# Mutating a nanobody against a BolA family protein

The target is a BolA family protein from Alteromonadaceae.

Target sequence: MEISEIEALLKDKLELTEVYVKGEGSHYTVIAVSDSFNKMSRVQRQQAVYGPLQDKISDGTMHAISIKTFSEADWQRERQFHLPQ

Starting nanobody, numbered sequentially: QVQLVESGGGSVQAGGSLRLSCAASGKISIIFSMGWFRQAPGKEREGVAALNTRGSSTYYADSVKGRFTVSLDNAKNTVYLQMNSLKPEDTALYYCAAGLNADLETLEPEDMLYWGQGTQVTVSA

The structures and binding outcomes described here all come from computation rather than measurement.

## Alanine 102 to glutamate

Predicted binding is much weaker than for the starting nanobody, which remains the working design. In its CDR3, Ala102 makes a backbone-to-backbone hydrogen bond with Ile65 on a target strand. The variant cannot be placed reliably, perhaps because this setting poorly accommodates a larger, charged side chain.

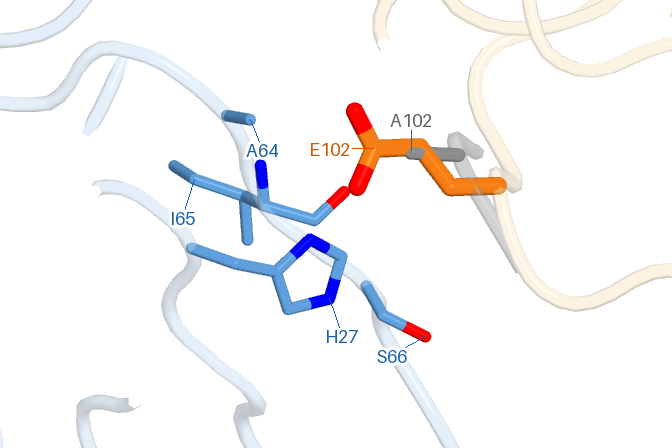
Alanine 102 to glutamate near target His27, Ile65 and Ser66, with the old side chain gray, the new one orange and target residues blue. These views use one predicted model apiece and draw its polar contacts as dashes; the text follows the consensus of the predictions, so the two can differ.

## Glycine 55 to serine, alanine 102 to serine

This pair weakens predicted binding and is dropped. Gly55 in CDR2 has no steady target contact, and serine could in principle keep Ala102's backbone bond. With the variant's position uncertain, the contacts offer no explanation.

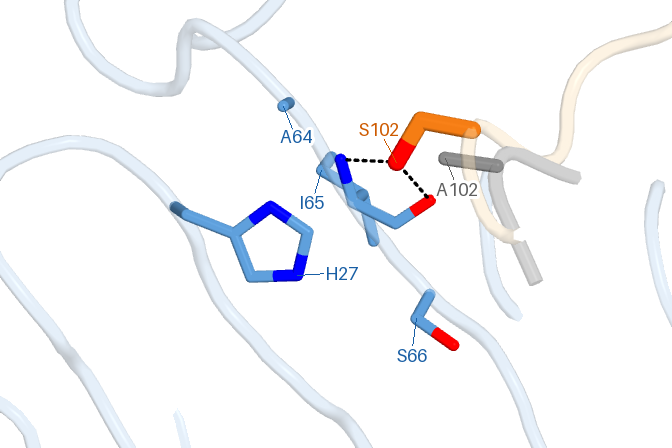
Alanine 102 to serine near target Ala64, Ile65 and Ser66.

## Arginine 54 to tyrosine, aspartate 111 to asparagine, leucine 113 to alanine

Predicted binding is weaker, and no dependable complex emerges. Arg54 in CDR2 hydrogen-bonds to the backbone of target His63. In CDR3, Asp111 forms a salt bridge with target Arg42, and Leu113 rests against target Val43. Losing either charge or the hydrophobic bulk could be responsible.

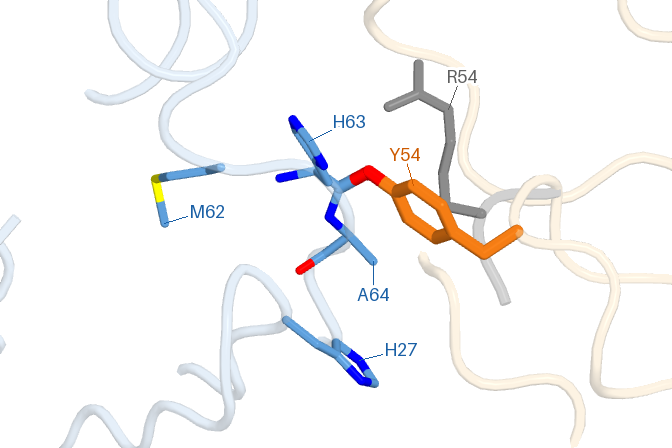
Arginine 54 to tyrosine near target His63 and Ala64.

## Arginine 54 to threonine, aspartate 111 to glutamate, leucine 113 to histidine

Here predicted binding is much weaker, again without a reliable placement. Glutamate preserves the negative charge facing target Arg42, but that is not enough in a variant that also shortens residue 54 and makes 113 more polar.

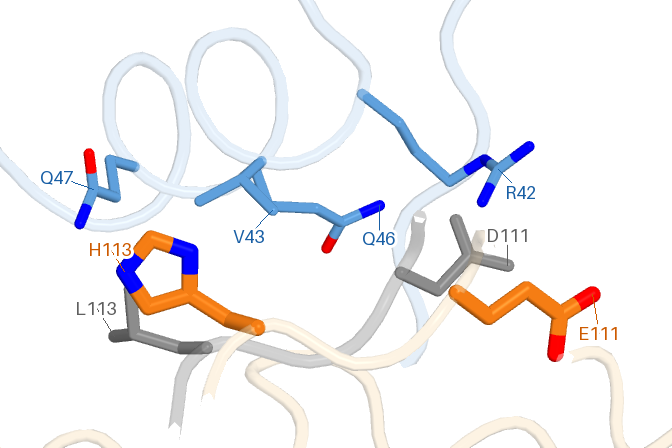
Aspartate 111 to glutamate and leucine 113 to histidine near target Arg42 and Val43.

## Isoleucine 31 to leucine, leucine 100 to phenylalanine, leucine 113 to asparagine

The variant has much weaker predicted binding and no well-defined fit. Ile31 in CDR1 lacks steady target contacts, while Leu100 in CDR3 lies against Gln47 and Tyr50 on a target helix. Phenylalanine may crowd that helix, or asparagine may suit target Val43 poorly.

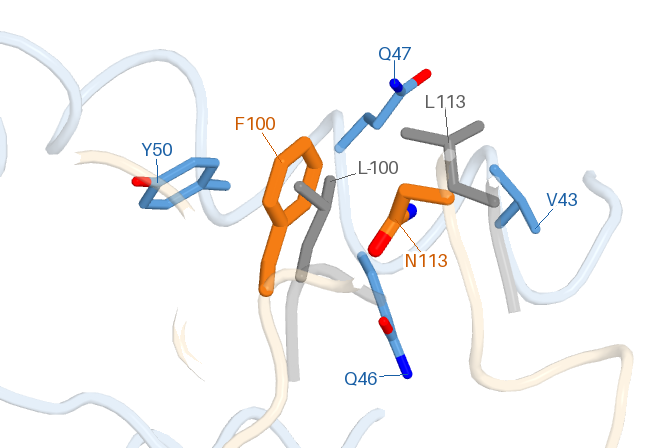
Leucine 100 to phenylalanine and leucine 113 to asparagine near target Val43, Gln47 and Tyr50.

## Isoleucine 30 to tryptophan

Predicted binding is essentially unchanged, so Ile30 stays. Both residues touch target Tyr50 and hydrogen-bond to it through their backbone. Tryptophan also reaches target Gln54, suggesting that this CDR1 site has room for bulk but gains little from it.

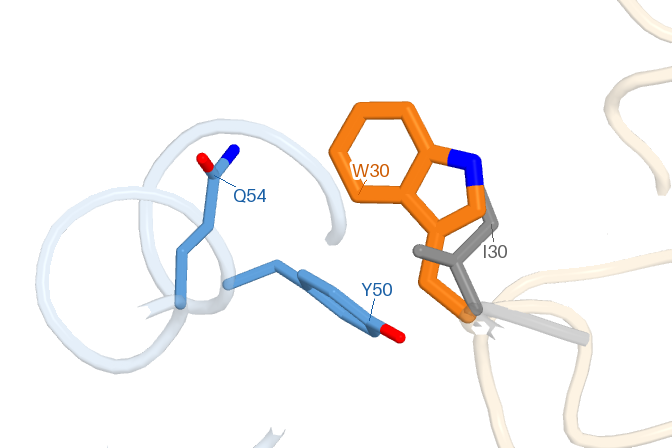
Isoleucine 30 to tryptophan near target Tyr50 and Gln54.

## Glycine 99 to lysine, alanine 102 to glutamate

Predicted binding is stronger, and this becomes the working design. Glu102 keeps the backbone bond to target Ile65, hydrogen-bonds to target His27 and lies along target Ala64 to Ser66. The nanobody's Asn101 gains a hydrogen bond to target Gln46, while Asp103 loses its packing against target Ser66.

Glu102 alone was unfavorable, so Lys99 matters here, although it only grazes target Gln46 where glycine made no steady contact. It may stiffen CDR3 or offset the added negative charge.

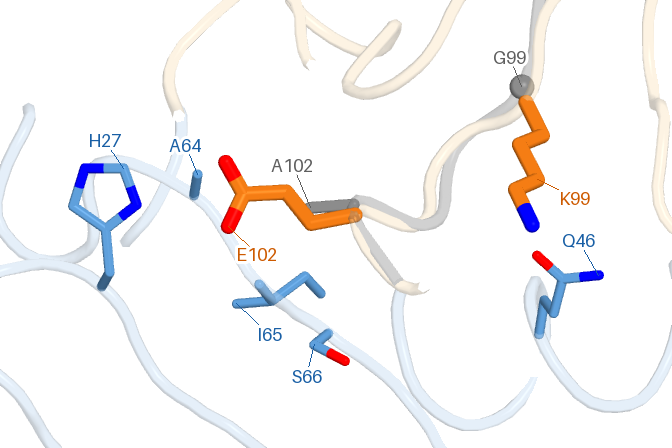
Glycine 99 to lysine and alanine 102 to glutamate near target His27, Gln46 and Ile65.

## Serine 33 to arginine, glutamate 102 to serine

These mutations leave predicted binding much weaker and the complex uncertain. Serine at 102 is probably too short to reach target His27. Arginine also adds bulk and charge at a CDR1 position with no steady target contact, so either could be the cause.

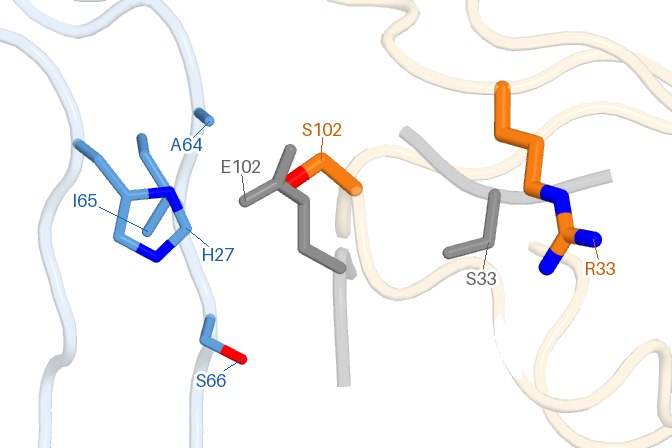
Serine 33 to arginine and glutamate 102 to serine near target His27 and Ile65.

## Phenylalanine 32 to alanine, arginine 54 to leucine, leucine 113 to isoleucine

Much weaker predicted binding follows, with no trustworthy placement. Phe32 in CDR1 nestles among target Tyr50, Ile57, Ala64 and Ile65, a largely hydrophobic patch that alanine probably cannot fill. Leucine cannot make Arg54's side-chain bond to target His63, and isoleucine reshapes the residue facing target Val43. Their effects cannot be separated.

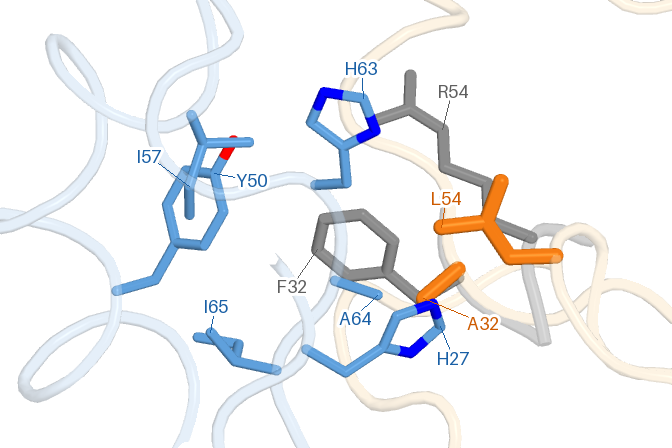
Phenylalanine 32 to alanine and arginine 54 to leucine near target Tyr50, Ile57, His63 and Ile65.

## Glutamate 110 to valine

Predicted binding holds about level, and Glu110 is retained. Either CDR3 side chain leans against target Arg42. Glu110 makes no salt bridge there, which may be why its charge is dispensable in this design.

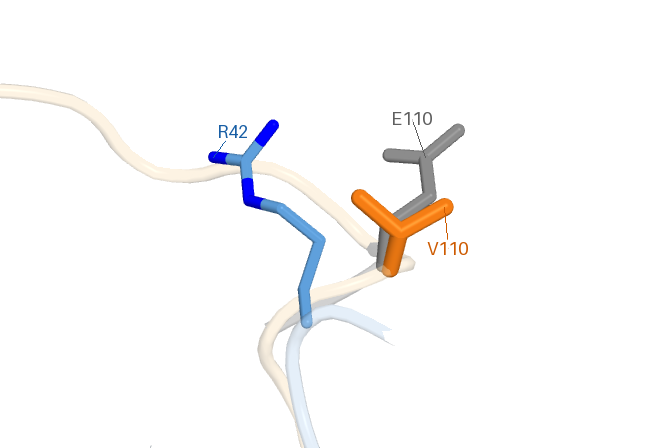
Glutamate 110 to valine beside target Arg42.

## Glutamate 102 to glutamine

This mutation makes predicted binding much weaker. Gln102 keeps only the backbone bond to target Ile65, losing the His27 bond and the packing along the strand. The nanobody's Arg54 also loses contact with target His27 and Ala64, and Asn101 loses its bond to target Gln46. Because the two side chains are similar in size, the carboxylate appears important once Lys99 is present.

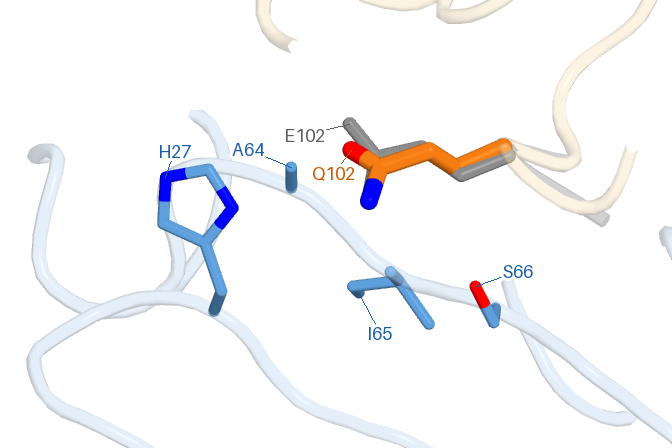
Glutamate 102 to glutamine near target His27, Ala64, Ile65 and Ser66.

## Isoleucine 30 to aspartate

The result is stronger predicted binding, and Asp30 joins the working design. At this stage Ile30 simply rests against target Tyr50. Aspartate keeps that contact and adds a side-chain hydrogen bond, plausibly accepted from the tyrosine hydroxyl. A polar partner seems to offer more here than tryptophan's bulk did.

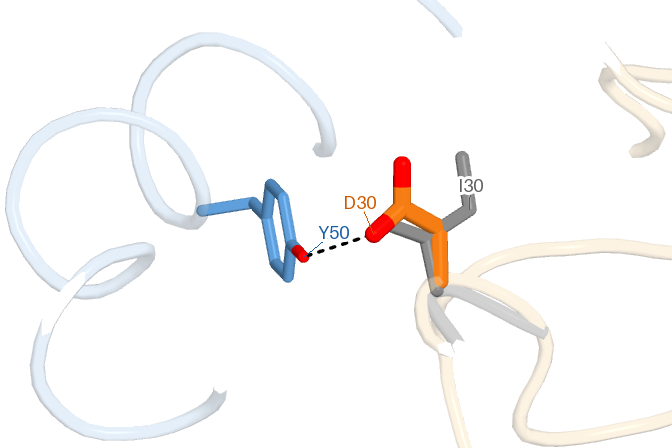
Isoleucine 30 to aspartate beside target Tyr50.

## Phenylalanine 32 to leucine, glutamate 108 to lysine

Predicted binding becomes much weaker, and the variant finds no convincing position. Leucine may underfill the patch occupied by Phe32. In CDR3, Glu108 sits against target Arg42, where lysine would bring like charges together. Either could account for the loss.

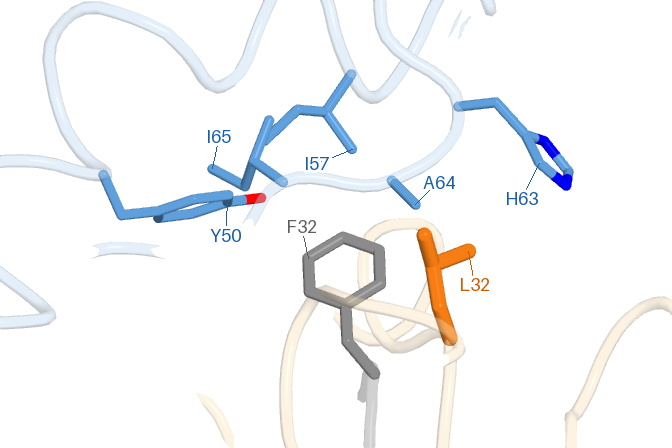
Phenylalanine 32 to leucine near target Tyr50, Ile57, Ala64 and Ile65.

## Glutamate 110 to valine, with Asp30 present

This time predicted binding is much weaker. Valine still touches target Arg42 as glutamate did, and the only contact lost is between the nanobody's Asn101 and target Ser66. That hardly explains so large a drop, but it cautions against assuming that a neutral mutation stays neutral as a design changes.

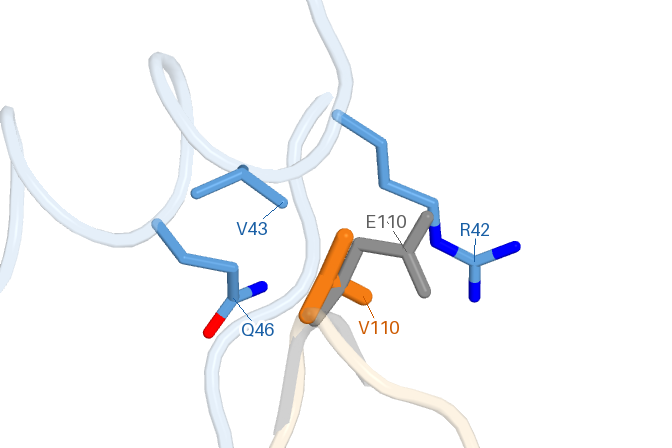
Glutamate 110 to valine near target Arg42, Val43 and Gln46, with the old binder laid onto the new pose.

## Serine 29 to phenylalanine, asparagine 52 to serine, leucine 100 to isoleucine

Together these give stronger predicted binding, and all three enter the working design. Ser29 in CDR1 had no steady contact, whereas phenylalanine reaches target Ile57 and Ser58, probably burying more hydrophobic surface. Ile100 touches target Gln47 as well as Gln46 and Tyr50, which leucine was contacting. Residue 52 in CDR2 has no steady contact before or after.

Along the target strand, the nanobody's Asp103 gains packing and a backbone hydrogen bond with Ser66, while Glu102 loses its packing. No single mutation can be credited.

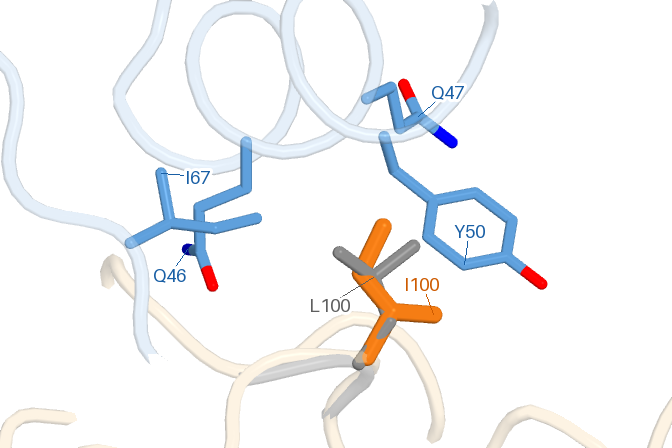
Leucine 100 to isoleucine near target Gln46, Gln47 and Tyr50.

## Phenylalanine 29 to tryptophan, arginine 54 to serine, aspartate 111 to glycine

Predicted binding is much weaker, with no credible complex to inspect. Glycine removes Asp111's salt bridge to target Arg42, and serine lacks Arg54's reach toward target His63. Tryptophan might also fit poorly against target Ile57.

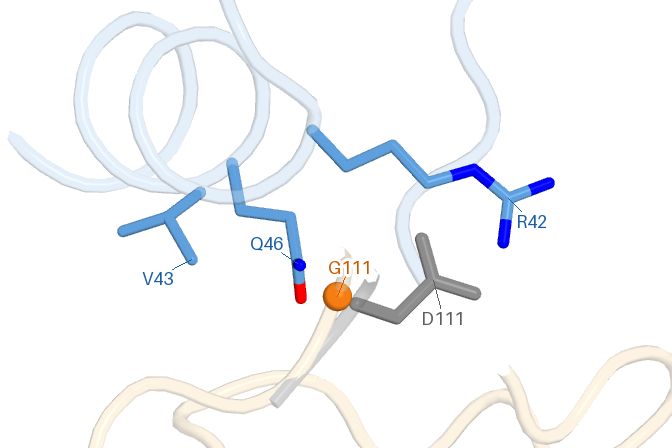
Aspartate 111 to glycine near target Arg42 and Gln46.

## Isoleucine 100 to phenylalanine, glutamate 102 to serine, glutamate 108 to proline

This combination also yields much weaker predicted binding and an uncertain placement. It removes the carboxylates that bond with target His27 and Arg42 and puts a ring against the target helix at Tyr50. Proline may additionally distort CDR3.

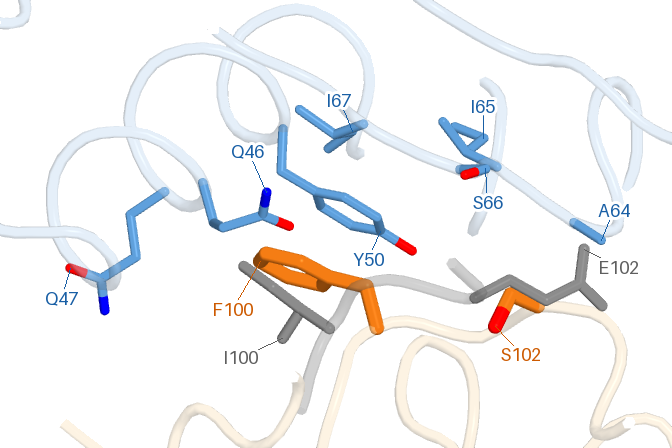
Isoleucine 100 to phenylalanine and glutamate 102 to serine near target Gln46, Tyr50 and Ile65.

## What the predictions favor

The best design carries Phe29, Asp30, Ser52, Lys99, Ile100 and Glu102. Its predicted binding is much stronger than the starting nanobody's, and its interface is modelled with confidence.

Final sequence: QVQLVESGGGSVQAGGSLRLSCAASGKIFDIFSMGWFRQAPGKEREGVAALSTRGSSTYYADSVKGRFTVSLDNAKNTVYLQMNSLKPEDTALYYCAAKINEDLETLEPEDMLYWGQGTQVTVSA

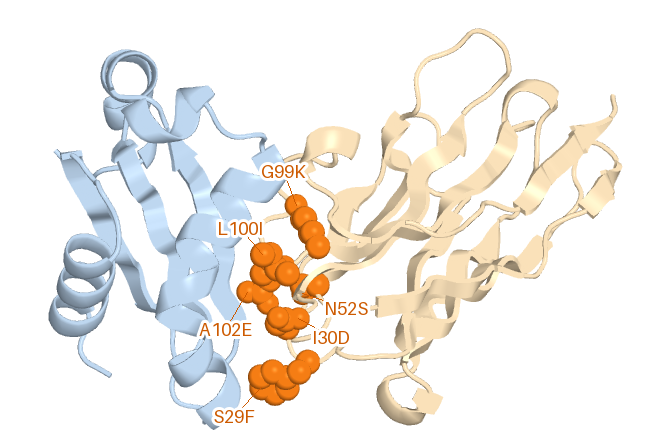
The final complex, with the target pale blue, the binder pale orange and side chains that differ from the start as orange spheres.

The predictions favor aromatic side chains at nanobody positions 29 and 32 around target Ile57, a hydrogen-bond acceptor at 30 for target Tyr50, and aliphatic residues at 100 and 113 against the helix bearing target Val43 and Gln47. Along the target strands, they favor Glu102 for His27, provided Lys99 accompanies it, with backbone bonding to Ile65 and Asn101 bonding to Ile67. Acidic nanobody residues meet the target's positive charges: 103 and 105 at Lys68, and 108, 110 and 111 around Arg42. The nanobody's Arg54 holds the target loop at His63.

The clearest things to avoid are glutamate at 102 without Lys99, glutamine in its place, and valine at 110 once Asp30 is present. Shrinking Phe32, putting phenylalanine at 100, or replacing Arg54, Glu108, Asp111 or Leu113 also looks unfavorable, though those mutations were only tried in combinations.